Engineer: Our target is a bacterial BFN domain-containing protein, possibly just one domain of it: MIPVLIAGLAVDTRSQPVVILKPLDDEVGRGRILPIWIGGLEAAAIVAGLNEVSPPRPLTLDLMRDVIQSLDAEVERIEVTRLEEGTFFAEITLDTPGGERVLDARPSDAIGLSLRTGTTIWVAEEVLDRAGIVMEQDVDEEAEVAAFSEFLEHVDPEDFQG

The starting binder is this nanobody: QVQLVESGGGLVQAGGTLKLSCAASGSSINILDMAWYRQAPGKQRELVASINKYDTTDYADSVKGRFTISKDNAENTLYLRMNSLKPEDTAVYYCKALIFYGIRLGTYWGQGTQVTVSS

Computed backbone of the complex, before any changes:
Amino acid sequence: MIPVLIAGLAVDTRSQPVVILKPLDDEVGRGRILPIWIGGLEAAAIVAGLNEVSPPRPLTLDLMRDVIQSLDAEVERIEVTRLEEGTFFAEITLDTPGGERVLDARPSDAIGLSLRTGTTIWVAEEVLDRAGIVMEQDVDEEAEVAAFSEFLEHVDPEDFQG
Amino acid sequence: QVQLVESGGGLVQAGGTLKLSCAASGSSINILDMAWYRQAPGKQRELVASINKYDTTDYADSVKGRFTISKDNAENTLYLRMNSLKPEDTAVYYCKALIFYGIRLGTYWGQGTQVTVSS
């Protein structure tokens, strides 16, 4: 299992959201990133979590965190465990008074929950090996040092109208 | 520089077949997702088909069963095989791709290739 952070979000050729995960340790990661296609509502929840938004009324994932806490449980682990036929699978492990509980989850929901609980996201090494992309350094004159998330926010076909 | 170049368009009779290609070129590119769009005169550009790096495909209802999208990852090339062509398929066909160019993630368009279907 390899610990990862959320490097950012993008939109694909159909304006569908893609969350980008990156290994915390560059040497273990070997320059790889992991793209996972998610839904629009789930992307909004992740954006809200990344921006640390505290809404006046709890949204679904905030309420989920509150329910877990109200039952004297904690989110122990969040893991992206496998990839099957283009579908990623995640597990949420709870530490409860009745013992450890493992829940199946969509990666998007598990990631969104992690942002509300402060739980580290882990990716199975086999998933990163099969689905990861090795990012190559850009060495030409167009190379710029830009924050990955900042670039993703400015990817808009209309930027090329000029 | 990233460039997308479409080819394979032309004039064809109704009921005919064409195969479009889109080659992506550039140093240090990784393609996450590619799509074909088309634009008929006086109409808005519309999605025809898409395919991502995990081989998940999507098709517009108007082309399902007639068109097949595919890719060659080794050649960074996208294909569209168009069967049972109709006059309504007449349009400029554009390739679109979501690509890492080095560390930069961006969306790119090709110049387009004309497909004309005569009745």

How does it sit?

Analyst: All structures and outcomes here are model predictions, not measurements. Numbering runs sequentially along each chain, without an antibody scheme. CDR1, CDR2, CDR3 and nearby framework residues surround the target's D12, T13 and R14. CDR1 and CDR2 also cover a largely hydrophobic patch around target P35, W37 and I133, while CDR3 reaches target A10, M135 and F151. Each variant is compared with the reference, the best design so far, initially this one.

Engineer: What does D33→A do in CDR1?

Analyst: Predicted affinity is much lower, with no reliable pose. D33 packs against target D12 and T13 and hydrogen-bonds to T13's side chain and backbone. Alanine removes a like charge near D12, but those bonds apparently matter more.

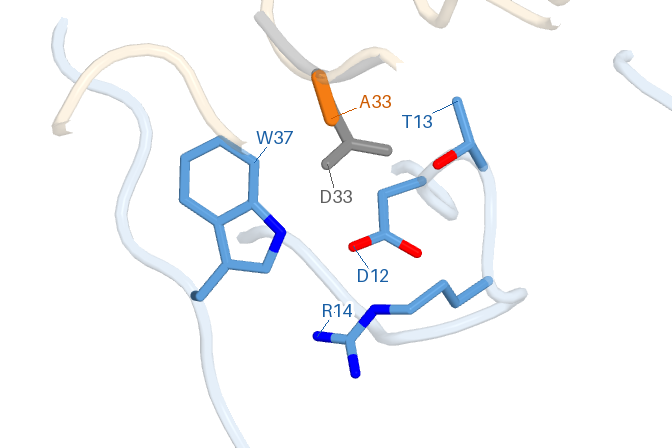
D33→A overlaid on the reference pose near target D12, T13 and R14, with the old side chain gray, the new one orange and target residues blue. In every panel, a dashed line is a polar contact in that particular model; the discussion ignores those that don't recur across predictions.

Engineer: And S50→T in CDR2?

Analyst: It is predicted to impair binding severely, leaving the placement uncertain. S50 touches and hydrogen-bonds to target R14. Threonine keeps the hydroxyl, so its extra methyl may crowd the site or misdirect that bond.

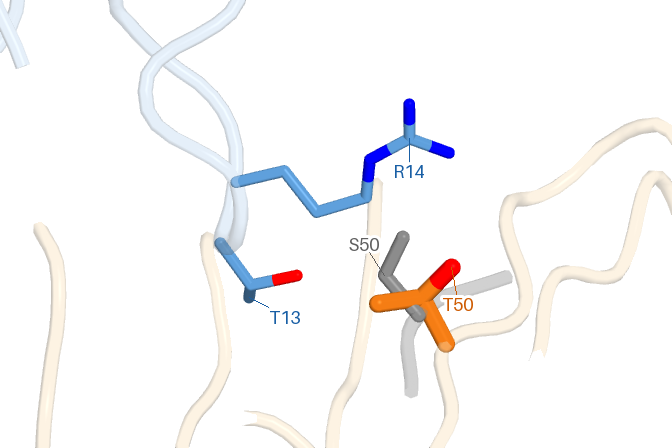
S50→T beside target T13 and R14.

Engineer: What about A35→P in CDR1?

Analyst: Predicted affinity falls sharply, and no clear pose emerges. A35 only grazes target T13, so lost contact explains little. Proline lacks a backbone NH and may distort the strand supporting binder D33 and Y37.

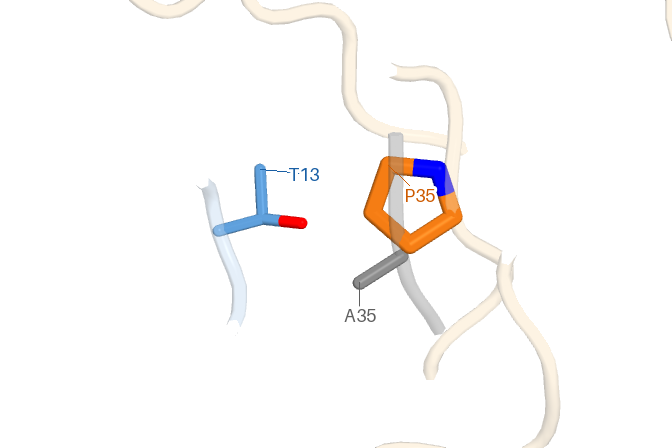
A35→P beside target T13.

Engineer: How does Y54→K fare in CDR2?

Analyst: Far lower predicted affinity, without a dependable pose. Y54 lies against target W37, L83, F88 and A131 and hydrogen-bonds to the backbone of P35. A flexible, charged lysine probably suits this hydrophobic pocket poorly.

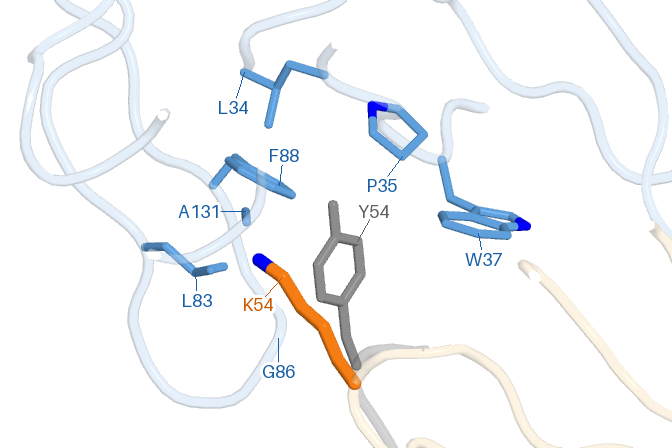
Y54→K overlaid on the reference pose near target P35, W37 and F88.

Engineer: Suppose we combine S28→G + Y54→N + L105→V.

Analyst: Together they are predicted to impair binding greatly, and the pose is unresolved. Glycine cannot keep S28's side-chain contact with target E136, asparagine lacks Y54's ring, and valine shortens CDR3's reach toward target A10 and F151. Any of these could contribute.

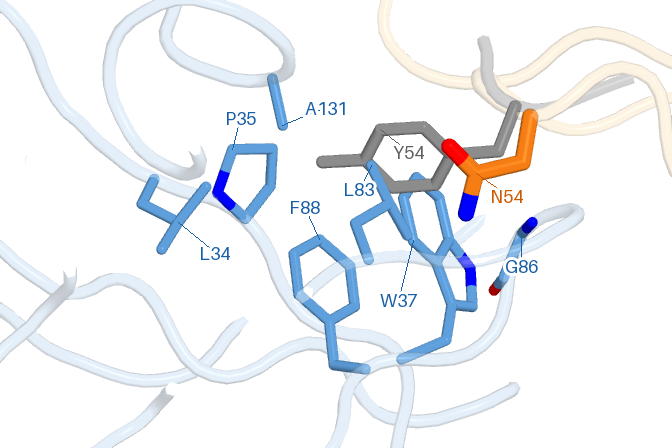
Y54→N overlaid on the reference pose near target P35, W37 and F88.

Engineer: What happens with N52→I in CDR2?

Analyst: Predicted affinity drops steeply, with no trustworthy placement. N52 rests against target W37. Isoleucine might seem a good partner for tryptophan, but its branched shape may not fit, or the loop may need asparagine's polar group.

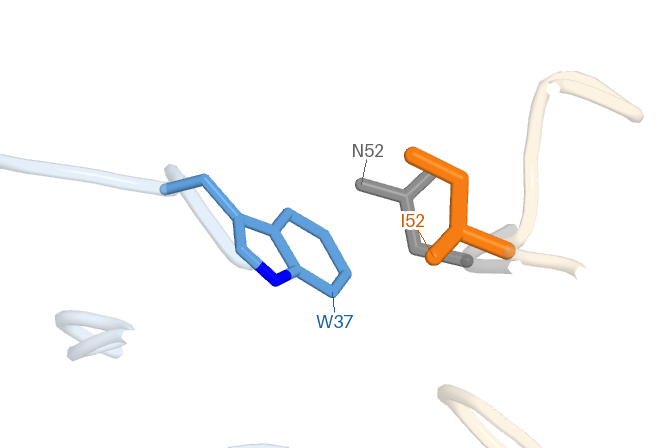
N52→I beside target W37.

Engineer: And S50→Y + Y54→F + L105→K?

Analyst: This variant has much lower predicted affinity and no settled pose. It puts a bulky ring where S50 meets target R14, removes Y54's hydroxyl, and brings charge to L105's nonpolar contacts. Their effects cannot be separated.

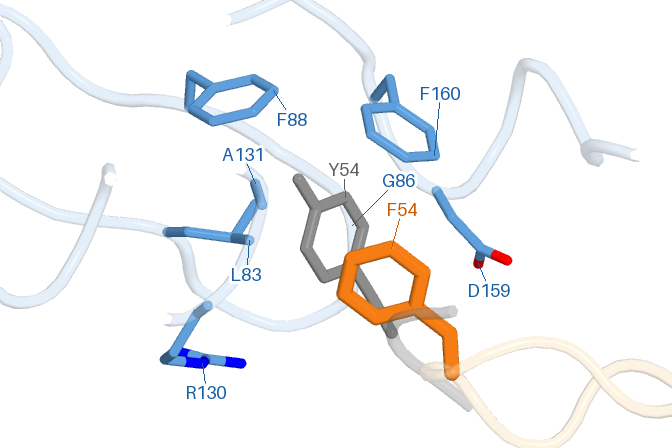
Y54→F with target L83, F88 and A131.

Engineer: How about N52→A + I103→S + L105→F?

Analyst: Predicted affinity is lower. The pose shifts, and A52 loses touch with target W37. In CDR3, position 103 trades target M135 for V139, while F105 meets G8, L9, A10 and I20 but leaves F151. Binder K53 and Y54 lose their bonds to the target backbone, which may outweigh new contacts made by binder F100 and T107.

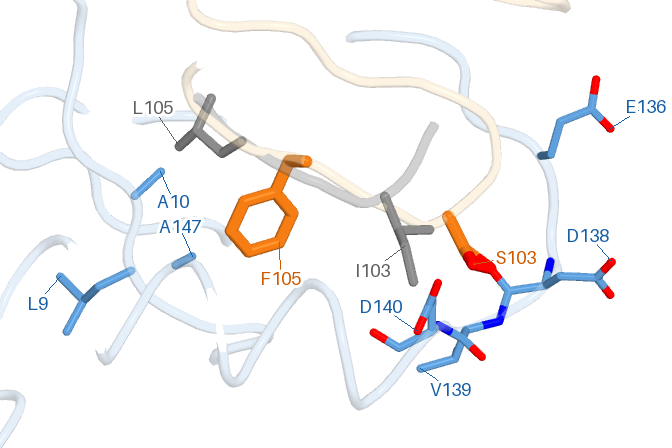
L105→F + I103→S near target L9, A10 and V139.

Engineer: What does L105→F do alone?

Analyst: It is predicted to impair binding heavily. The ring keeps target A10 and F151 and adds L9, but binder K53 loses target W37 and its bond to A131, and binder Y54 loses target L83. Extra bulk in CDR3 seems to unseat CDR2.

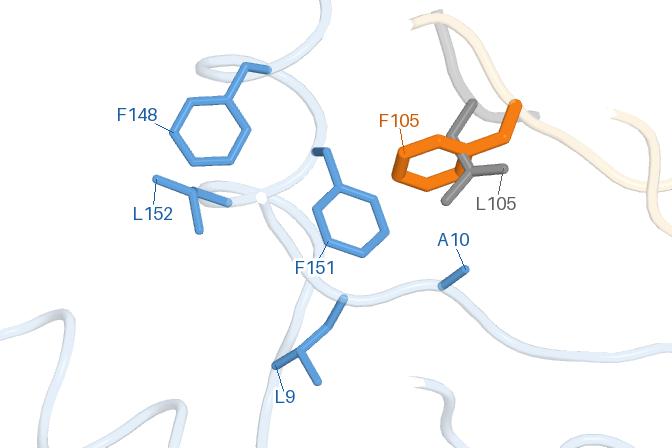
L105→F beside target L9, A10 and F151.

Engineer: And L98→F, also in CDR3?

Analyst: Predicted affinity is far lower, and the binder has no reliable placement. L98 sits against target D12, next to the hydrogen bonds around T13. A larger, rigid ring may crowd that area.

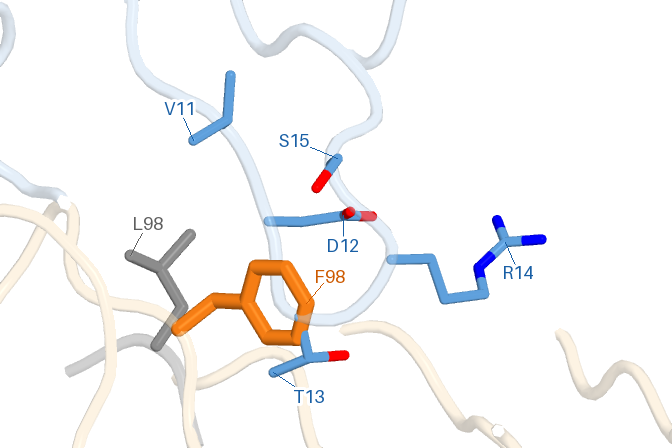
L98→F overlaid on the reference pose near target D12, T13 and R14.

Engineer: What about L105→K by itself?

Analyst: A large drop in predicted affinity, with the pose undetermined. Leucine's partners, target A10 and F151, are nonpolar and probably offer little compensation for burying a charge.

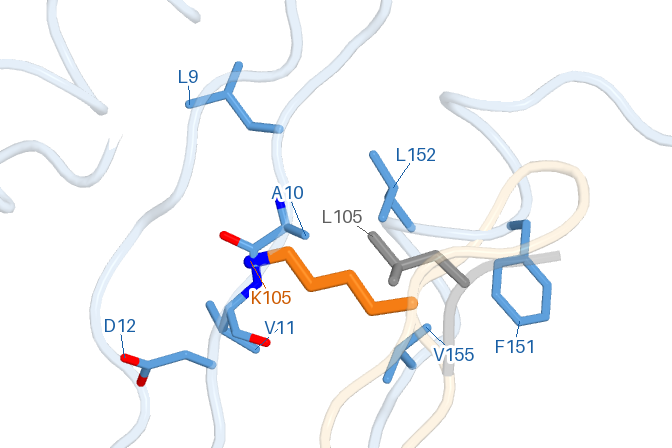
L105→K overlaid on the reference pose near target A10 and F151.

Engineer: How does Y54→S compare?

Analyst: It is predicted to impair binding badly, leaving no convincing pose. Serine has a hydroxyl but cannot span the pocket lined by target W37 and F88. As with lysine, the missing ring is a likely cause.

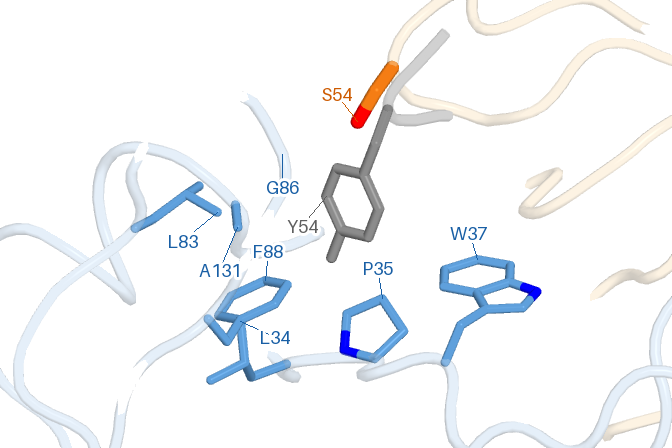
Y54→S near target P35, W37 and F88.

Engineer: Take K53→I + Y101→R + G106→P.

Analyst: Predicted affinity is essentially unchanged. In CDR2, I53 keeps target W37 and I133 and adds P35, but lacks lysine's bond to the A131 backbone. CDR3 positions 101 and 106 make no lasting contact before or after. The pose shifts: binder A35 and L105 gain packing while S28 and N30 lose hydrogen bonds, so the changes may cancel. The reference stays.

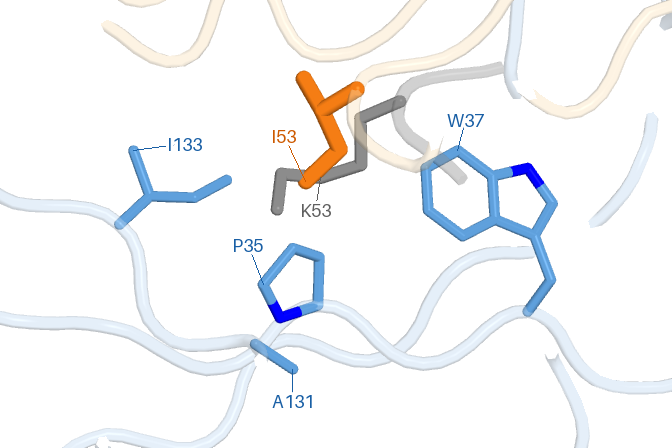
K53→I beside target P35, W37 and I133.

Engineer: What does N30→Y do in CDR1?

Analyst: Predicted affinity stays about level, so it isn't kept. Tyrosine retains the contact with target I133 but loses the hydrogen bond to V134's backbone. That bond appears dispensable, or the ring compensates.

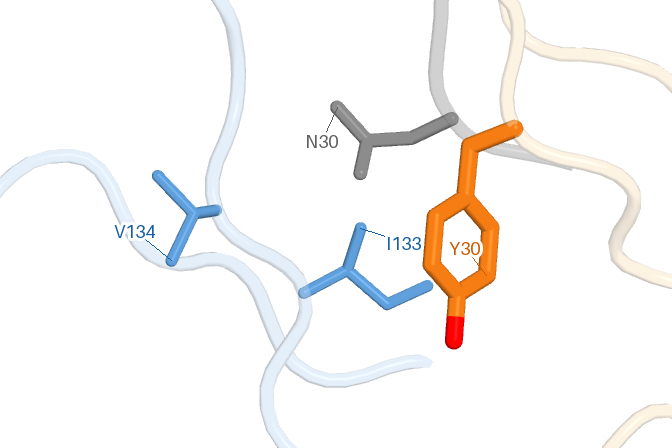
N30→Y beside target I133 and V134.

Engineer: And I103→R in CDR3?

Analyst: Predicted affinity is higher, making this the new reference. Both side chains rest on target M135, so the contacts don't explain the gain. Positive charge might suit the nearby acidic target residues, though no salt bridge appears.

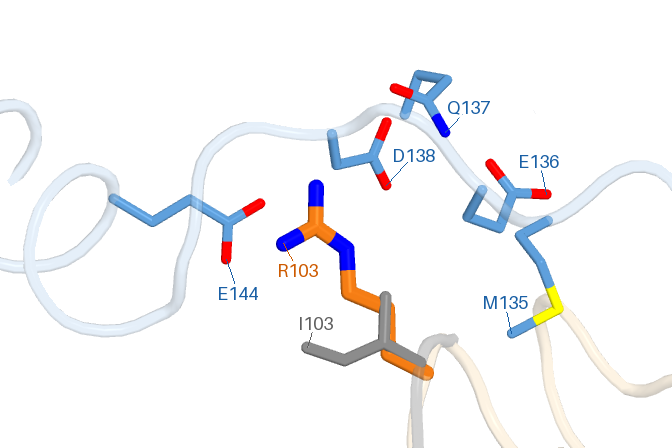
I103→R near target M135, E136, D138 and E144.

Engineer: From there, what about K53→I + Y54→F + R103→G?

Analyst: The combination is predicted to impair binding, so the reference holds. I53 keeps target W37 and I133 but loses the A131 bond. F54 keeps W37 and A131 but loses F88 and the P35 bond. G103 exchanges M135 packing for backbone hydrogen bonds to target Q137 and D140. The missing tyrosine hydroxyl is a plausible cause, but it isn't isolated.

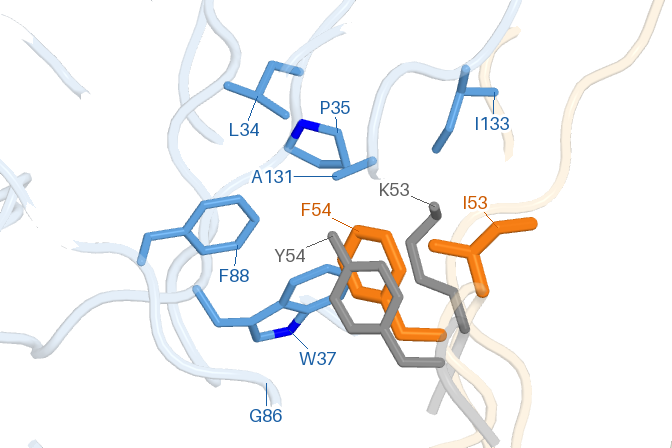
Y54→F + K53→I near target P35, W37, F88 and I133.

Engineer: How does K53→V do alone?

Analyst: It is predicted to improve binding and becomes the reference. Valine keeps target W37 and I133 while giving up the A131 bond. Binder N30, A35 and L105 gain packing on target M135, T13 and I20 respectively, while binder L32 leaves W37 and R103 leaves M135. A compact, uncharged side chain may settle better on this hydrophobic patch.

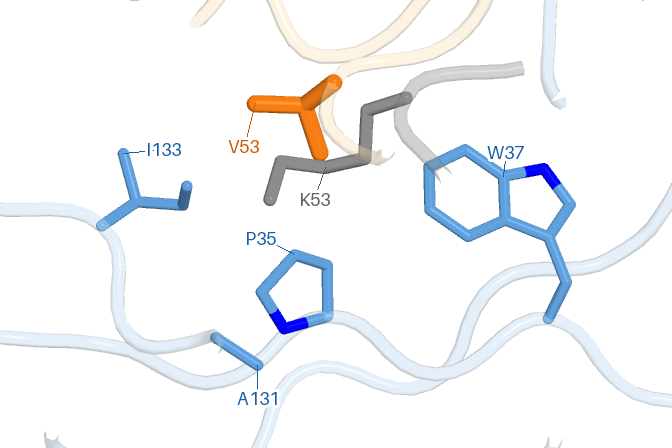
K53→V beside target W37, A131 and I133.

Engineer: And S28→Q + N30→T + R103→I on that reference?

Analyst: Predicted affinity is higher, and all are carried forward. Q28 packs against target Q137, which serine only brushed, while T30 largely withdraws from I133 and M135. R103 has no stable contact in the reference, whereas I103 lies on target V139 and helix residues A143, E144 and A147. That packing may help, although no single replacement can be credited. Isoleucine is the original residue with new partners, suggesting that this position's preference depends on context.

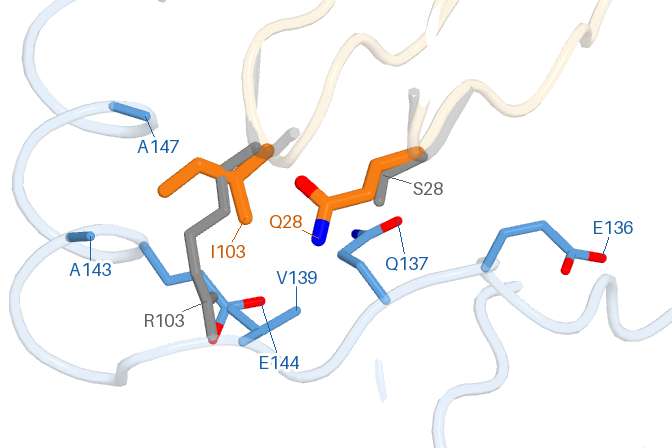
R103→I + S28→Q near target Q137, V139, A143 and A147, with the previous binder overlaid on the new pose.

Engineer: Which design is best overall?

Analyst: That variant, which differs from the start by S28→Q + N30→T + K53→V. Its predicted affinity is far higher than the start's, and its interface is modelled with confidence: QVQLVESGGGLVQAGGTLKLSCAASGSQITILDMAWYRQAPGKQRELVASINVYDTTDYADSVKGRFTISKDNAENTLYLRMNSLKPEDTAVYYCKALIFYGIRLGTYWGQGTQVTVSS

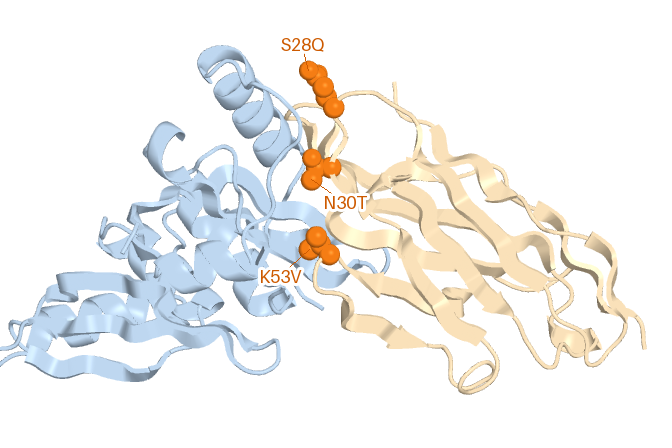
The final complex, with the target pale blue, the binder pale orange and side chains that differ from the start as orange spheres.

Engineer: So what does this target want from a binder?

Analyst: The predictions favor a close polar fit around target T13 and R14. Binder D33, Y37 and K96 hydrogen-bond to T13, S50 bonds to R14, and D58 forms a salt bridge with R14, though Y37, K96 and D58 are untested. Around target W37, they favor asparagine at binder position 52, a compact hydrophobe at 53, and tyrosine at 54, combining ring packing with bonds to the target backbone.

In CDR3, they favor leucines at 98 and 105. The final model also has F100 on target I20, I33 and M135, I103 against the helix, and R104 in a salt bridge with target E150. Binder positions 28, 30 and 103 look more adaptable.

The predictions argue against alanine at 33, proline at 35, added bulk at 50, 98 or 105, isoleucine at 52, lysine at 105, and losing the ring at 54.